# Reshaping a minibinder for the ankyrin repeat protein RBE_0150

The starting design is a helical minibinder of 93 residues that lies across loops and helices of RBE_0150, a putative ankyrin repeat protein from Rickettsia bellii. All structures and binding effects here are inferred by computation, not observed in experiments.

Target sequence: MIEYLTNKFLNSKQTLLEKIVQIHDKKINITKLAKTLIEKSDCTKIDNTIGQKLLIKATYANDLDLVKALHDKGVKLGTKDLLGRTSLHHAIKAGAGKDLIEFLIDNAGIDINACDKSGSTLMHWAVNSHHIPAIKLLQTKKADYFTPDYLGQTPLKLAEYYGHDDVIELLAENSSAGYYV

Starting design: SELDRAYEKLLEMMKNMKDKYPKEAPGVSDFYNKFIRHLIDNPDDPDRDELMKIFEDFAEKMKGESSDFQKDLEKLREYYEEFIDEEIDALRQ

Structure prediction before any mutation:
């Protein structure tokens, strides 16, 4: 397969990127290969479909350098998939580092309160993933964590459902603005 | 799209059942939470057998509820299976 791909696509880095994103072998470092091809490419832009697939793989690999390289090549960082999910939802699910999550928040043009098609916000996803650093970061960024999803599940209700006392305490903290609890 | 329509129908049916059957609402919510968790955990790789197991476990826990609830539960099964089929088809593109 790789020898065939090399022989057929020596002159087309965009086509090789397309084949690379389709590799399912976990032993192959897809993000490193893609980053190398992008760095050696004269292409000013990457095909959006290929770019979106690479973006998701980069978020799961916690590879901020590749995310930045894709952004520099015109890949939109905030595109919603078929179920309304963005790269930021995937980054939170993947347990991505603060720097990558923050870069996506700051540069993707994503509404931090955006939800998927079930009405699940970034905070719902962070609670589902038990991702404490993401929960704290979203609170610092003033993200919504009170709006229920389509079936009435708030992030707090999810934390109670899972029995995660640390998350319950984080989400139950009230504002100091004189508002009764 | 057909996936969007199937998903909307499924979510609306679950919401309607939760509102219509307050006694059974915690069970509907438990099913919903497990369903959504599976979608979050398997964004590119839905497992039909696991999704159906989630529903069958729910249906087993709700055995013996009213005949009206059982009728709606069977309709929910149809919407759920339709969504699963549409999701798998969308991923095969």
């Amino acid at each position: 397969m790789i020898e065939y791909l090399t022989n057929k696509f020596l002159n087309s880095k965009q086509t090789l990127l397309e084949k690379i994103v389709q590799i399912h072998d976990k032993k192959i470092n897809i993000t490193k290969l893609a980053k190398t091809l992008i760095e050696k490419s004269d292409c000013t832009k990457i095909d959006n479909t290929i770019g979106q697939k690479l973006l998701i793989k980069a978020t799961y690999a916690n590879d901020l350098d590749l995310v930045k390289a894709l952004h520099d090549k015109g890949v939109k960082l905030g595109t919603k998939d078929l179920l309304g999910r963005t790269s930021l939802h995937h980054a939170i699910k993947a347990g991505a580092g603060k720097d990558l999550i923050e870069f996506l928040i700051d540069n993707a043009g994503i509404d931090i309160n955006a939800c998927d098609k079930s009405g699940s916000t970034l905070m719902h996803w962070a609670v589902n993933s038990h991702h404490i650093p993401a929960i704290k970061l979203l609170q610092t960024k003033k993200a919504d964590y009170f709006t229920p999803d389509y079936l009435g599940q708030t992030p707090l209700k999810l934390a109670e459902y899972y029995g995660h006392d640390d998350v319950i305490e984080l989400l139950a903290e009230n504002s100091s603005a004189g508002y009764y609890v | 799209s057909e996936l969007d329509r199937a998903y909307e129908k499924l979510l609306e049916m679950m919401k309607n059942m939760k509102d219509k059957y307050p006694k059974e609402a915690p069970g509907v919510s438990d099913f919903y939470n497990k369903f959504i968790r599976h979608l979050i955990d398997n964004p590119d790789d839905p497992d039909r057998d696991e999704l159906m197991k989630i529903f069958e476990d729910f249906a087993e826990k709700m055995k013996g509820e009213s005949s009206d609830f059982q009728k709606d539960l069977e309709k929910l099964r149809e919407y759920y299976e339709e969504f699963i089929d549409e999701e798998i088809d969308a991923l095969r593109q």

The binder's first helix follows the target's loops, from L82 and L83 past K117 to Y150 and L151. Its second helix sets Y32 against target D149, L151 and Q153, and I40 against target K93, W125 and N128. From the fourth helix, F83 reaches target L83. Each variant is built on the incumbent, the best design so far.

## Y7Q and Y32V

Binder Y7 rests against target L83 and K117, while Y32 hydrogen-bonds to target D149 and lies against L151 and Q153. What happens when they become glutamine and valine?

Predicted affinity is far lower, and no reliable bound arrangement emerges. Both replacements remove an aromatic surface, and valine cannot make the side-chain hydrogen bond, so either could be responsible.

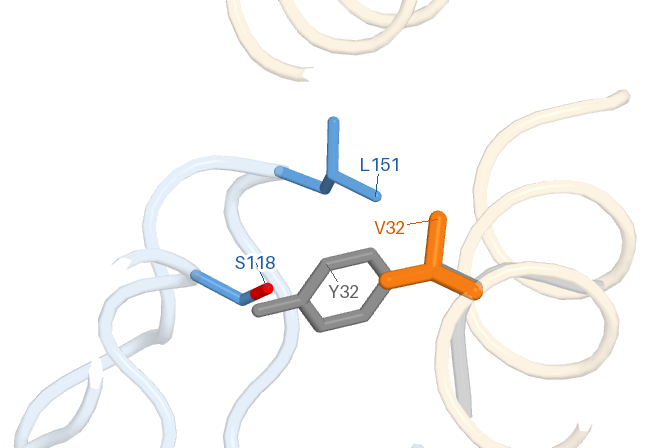
Y32V with the old binder overlaid on the new pose, showing the old side chain in gray, the new in orange, and target S118 and L151 in blue. The close-ups each come from a single predicted structure, whose polar contacts are dashed; the description keeps to bonds found in a majority of the models.

## N33H and L39D

In the binder's second helix, N33 leans on target Y161 and L39 grazes target R85. How do histidine and aspartate fare in their places?

The variant underperforms in silico. H33 keeps the Y161 contact and D39 forms a salt bridge with R85, but the first helix trades contacts, with Y7 losing target L83 and L11 losing target S118. Those shifts, or the cost of stripping water from aspartate, may outweigh the new charge pair.

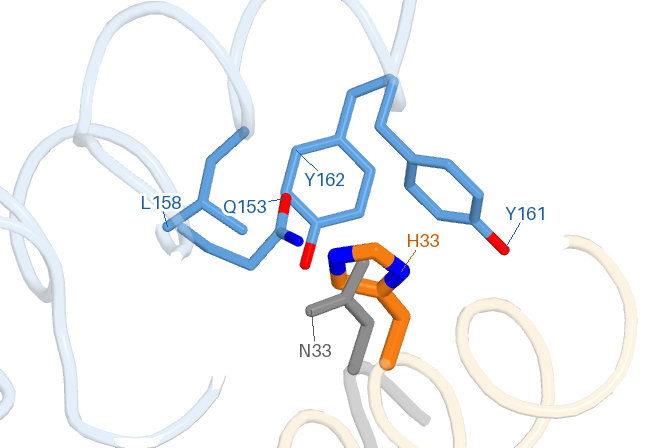
N33H beside target Q153, L158, Y161 and Y162.

## P22K, S29V and Y79D

Binder S29 only brushes target Q153, and P22 and Y79 have no lasting contact with the target. Does replacing all three matter?

It does: predicted affinity is higher, and this variant becomes the incumbent. V29 settles against Q153, as does binder N33, while binder E8 gains a salt bridge to target K117. K22 and D79 stay off the interface. Valine's extra nonpolar surface plausibly helps, though its effect cannot be separated from theirs.

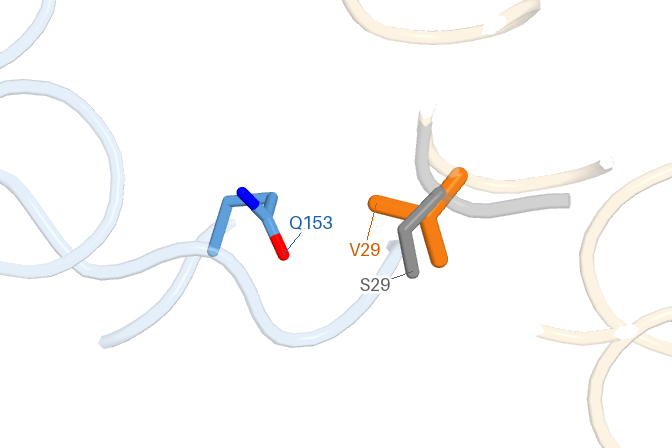
S29V beside target Q153.

## Y32I and D41E

The incumbent's Y32 hydrogen-bonds to target D149 and the backbone of S118, and its D41 forms a salt bridge with target K93. What do isoleucine and glutamate do here?

The pair underperforms by a wide margin in silico, leaving the binder's placement uncertain. Glutamate preserves the charge, whereas isoleucine gives up both ring and hydroxyl. That makes Y32I the likelier cause, although a longer acid might also fit poorly.

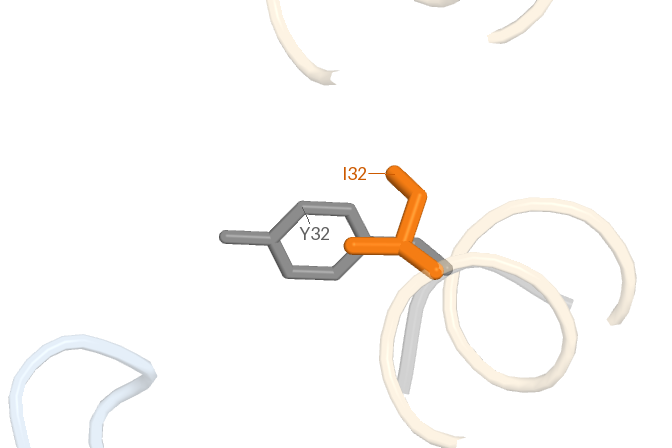
Y32I with the old binder overlaid on the new pose and no target residue near enough to draw.

## K15V, D30Y and R37V

Binder K15 lies against target Y150, D30 hydrogen-bonds to target Y161, and R37 sits at the edge of target N128 and Y162. What follows when all three lose their charge?

Predicted affinity falls sharply, with no dependable model of the complex. The valines shorten two long side chains and are less favorable in helices, while tyrosine adds bulk. Any of these could contribute.

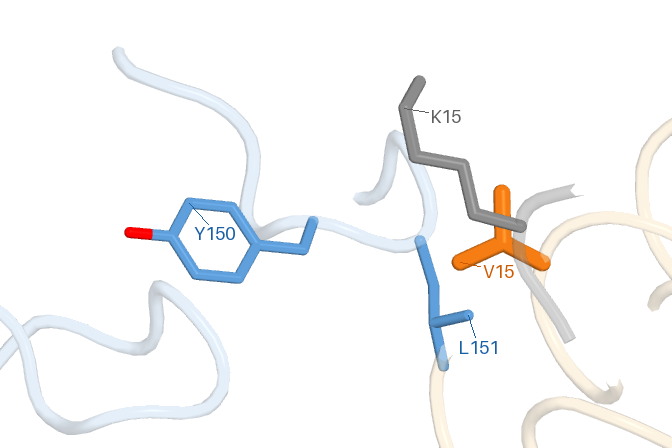
K15V beside target Y150 and L151.

## N33I, I36T and R37L

Binder N33 contacts target Q153 and Y161, I36 skims target S118, and R37 lightly meets target N128 and Y162. How does this stretch respond when its polar and nonpolar pattern is reversed?

The variant greatly underperforms the incumbent in silico and cannot be placed with confidence. The nearby target amides and tyrosine hydroxyls may prefer polar partners at binder positions 33 and 37, or threonine may unsettle the helix.

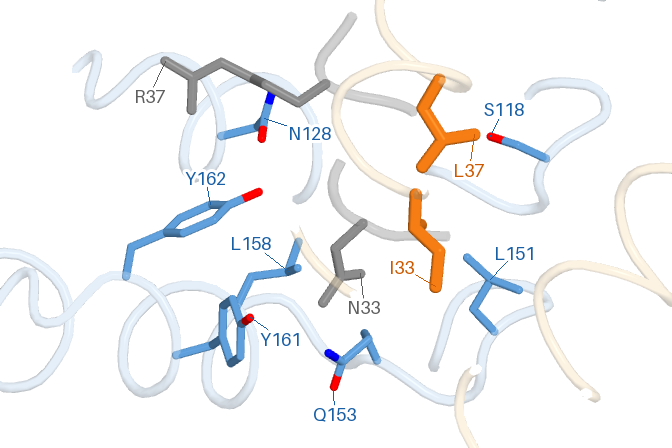
N33I and R37L among target residues including N128, Q153, Y161 and Y162.

## D4Y, K18A and P43N

Binder D4 makes a salt bridge with target K117, K18 rests on target L151, and the loop residue P43 meets target Y60 and H90. What comes of changing these scattered sites together?

The result is much lower predicted affinity and no trustworthy pose. A charge pair, a long side chain and proline's rigidity all disappear at once, so the cause remains open.

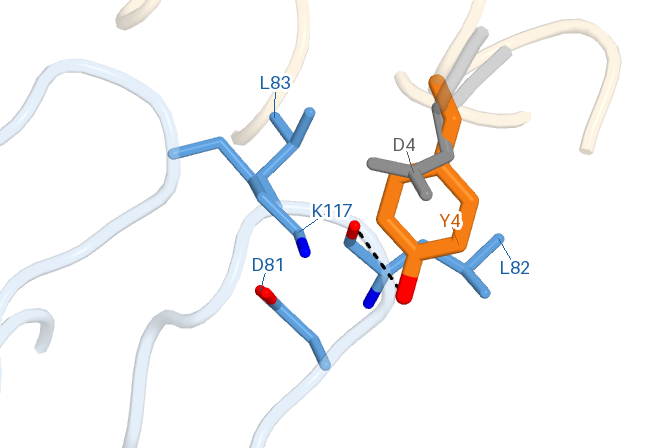
D4Y beside target D81, L82, L83 and K117.

## E86I

E86, in the binder's fourth helix, makes no consistent contact with the target. Does an isoleucine there change anything?

Yes, the variant outperforms in silico, and E86I is carried forward. I86 also stays clear of the target, and binder E8 loses its salt bridge to target K117, so the contacts do not explain the gain. An effect on the binder's own fold is possible.

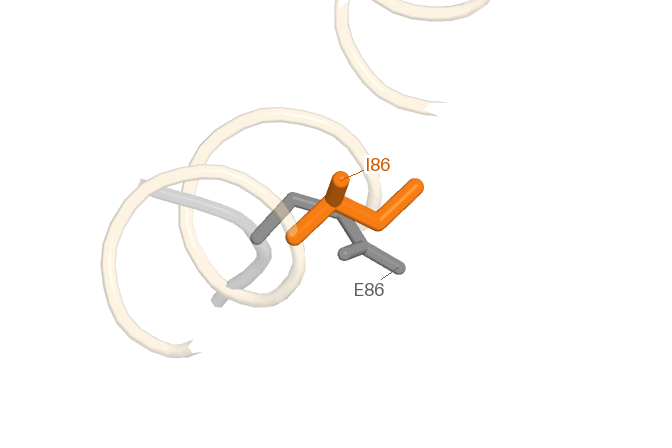
E86I, with no target residue close enough to be shown.

## M13K and E87L

Binder M13 is off the interface, while E87 just reaches target L83. How do lysine and leucine compare?

Predicted affinity rises, making this the new incumbent. L87 nestles against target L83 and binder L91 now meets target L82, although binder L3 loses its contact with L83. K13 finds no steady partner. Leucine probably suits this nonpolar loop better than glutamate does, but M13K may share the credit.

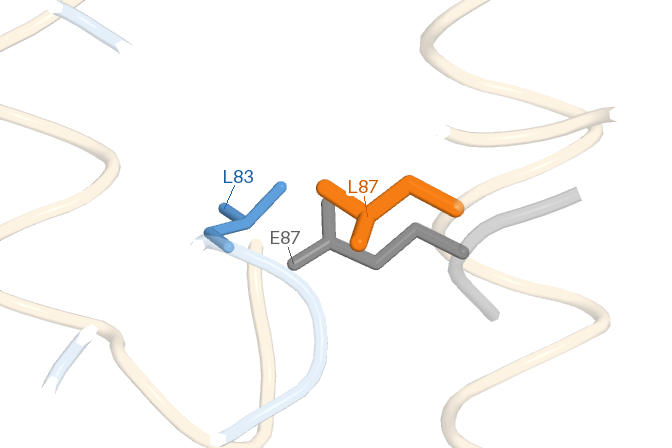
E87L beside target L83.

## K15R and L87Y

Binder K15 now makes only glancing contact with target Y150 and L151, and L87 sits against target L83. What do larger side chains bring?

Predicted affinity is essentially unchanged, and the incumbent stays. R15 remains peripheral. Y87 covers target L82 and L83 and hydrogen-bonds to R85, but the binder's first helix loses some contacts with target Y150 and L151. The gains and losses may cancel.

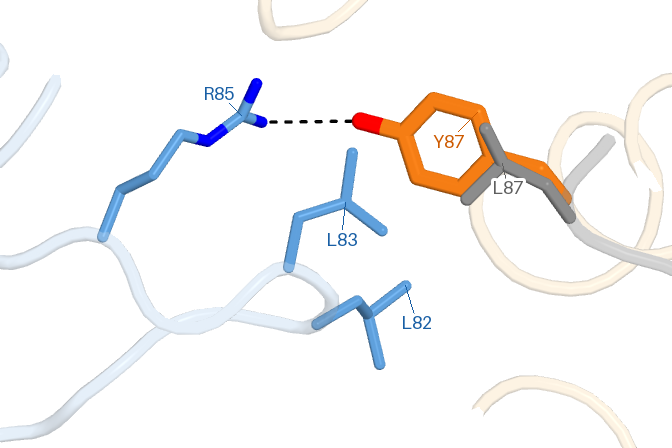
L87Y beside target L82, L83 and R85.

## Y32T, N33E and R37M

Binder Y32 hydrogen-bonds to target D149, N33 touches target Y161, and R37 lies along target N128 while hydrogen-bonding to Y162. Can threonine, glutamate and methionine take over?

In silico, the variant underperforms severely and has no well-defined position on the target. Threonine has a hydroxyl but probably lacks the reach to stand in for tyrosine. This fits the earlier Y32 variants, though each included other replacements.

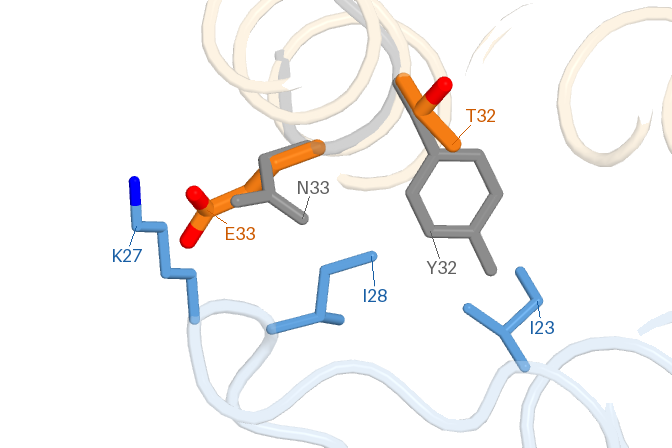
Y32T and N33E with the old binder overlaid on the new pose, near target I23, K27 and I28.

## K18Y, V29N and D30I

Binder K18 touches target L151 and hydrogen-bonds to its backbone, V29 rests on target Q153, and D30 hydrogen-bonds to target Y161. Where does this set of replacements lead?

It leads to lower predicted affinity. N29 hydrogen-bonds to Q153 and meets L151, but Y18 contacts L151 without the backbone bond, and I30 hardly reaches Y161. Binder Y32 also loses its hydrogen bond to target D149, gaining one to the S118 backbone. The new polar contacts apparently fail to repay the lost ones.

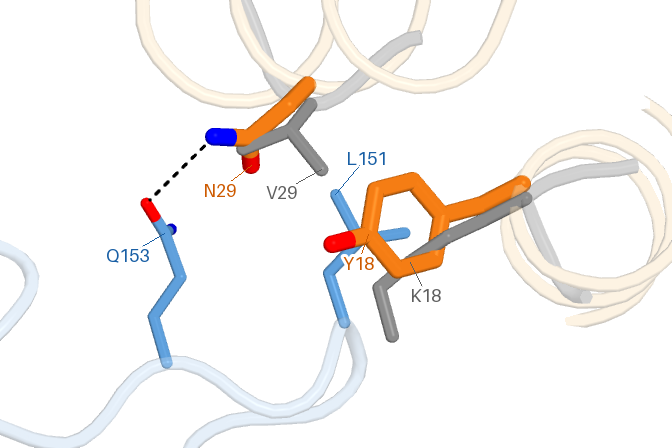
V29N and K18Y beside target L151 and Q153.

## M14F

M14, in the binder's first helix, presses against target L151. How does a rigid aromatic ring compare with flexible methionine?

The two perform about equally in silico, so M14 is kept. F14 only skims L151, and binder Y32 gives up target D149 and Q153 for a hydrogen bond to the S118 backbone. Binder R37 and P43 add contact with target Y162 and Y60, respectively, which may compensate. The D149 bond itself thus seems dispensable in this setting.

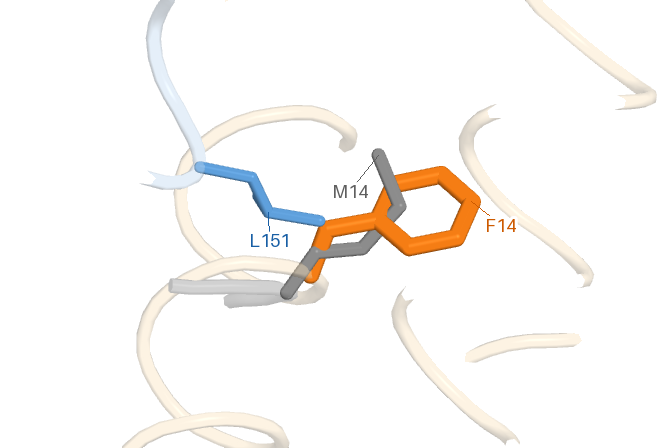
M14F beside target L151.

## K15F, D30R and R37V

Binder K15 sits at the fringe of target Y150 and L151, while D30 and R37 hydrogen-bond to target Y161 and Y162, respectively. How do phenylalanine, arginine and valine perform?

They underperform the incumbent in silico. F15 meets L151 and R30 lies against Y161, but V37 scarcely reaches target N128 and Y162, and both hydrogen bonds are gone. Losing them is a plausible cause, along with lost contacts at binder L11 and M14.

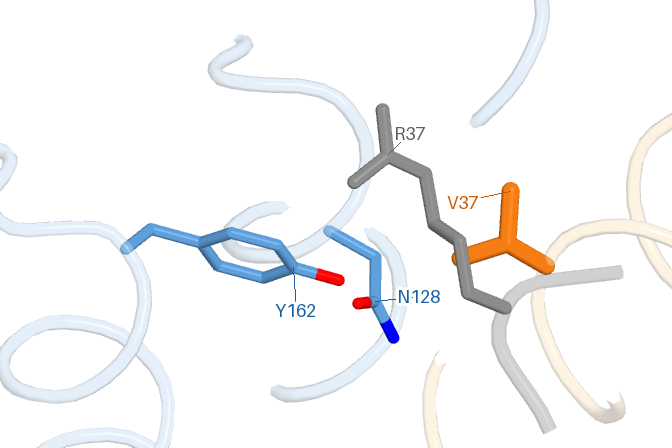
R37V beside target N128 and Y162.

## The design with M13K, P22K, S29V, Y79D, E86I and E87L

The best design carries these six replacements and has far higher predicted affinity than the start. Its confidently modelled interface keeps the main contacts of the first two helices and extends those of the fourth.

Final design: SELDRAYEKLLEKMKNMKDKYKKEAPGVVDFYNKFIRHLIDNPDDPDRDELMKIFEDFAEKMKGESSDFQKDLEKLREDYEEFIDILIDALRQ

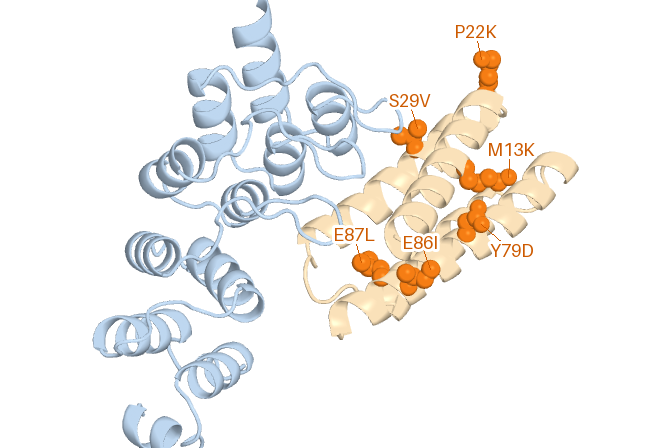
The final complex, with the target in pale blue, the binder in pale orange and side chains that differ from the start as orange spheres.

## What this target wants from a binder

The predictions favor nonpolar cover for the target's loop leucines. Binder L3, Y7, F83, L87 and L91 surround target L82 and L83, with tyrosine also tolerated at 87. Binder L11 and M14 meet target Y150 and L151, and phenylalanine is tolerated at 14. Compact hydrophobic residues appear to suit binder position 29, beside target Q153, and position 40, beside target W125.

They also favor keeping binder Y32 by the target's D149 to Q153 loop, with polar support around it: binder K18 to the backbone of target L151, D30 and N33 to target Y161, and R37 to target N128 and Y162. Acids at binder positions 4 and 41 pair with target K117 and K93.

The changes to avoid are shrinking binder Y32 and stripping the hydrogen-bonding groups from D30 or R37. Every variant that replaces one of these, or N33, has lower predicted affinity, although none changes that position alone.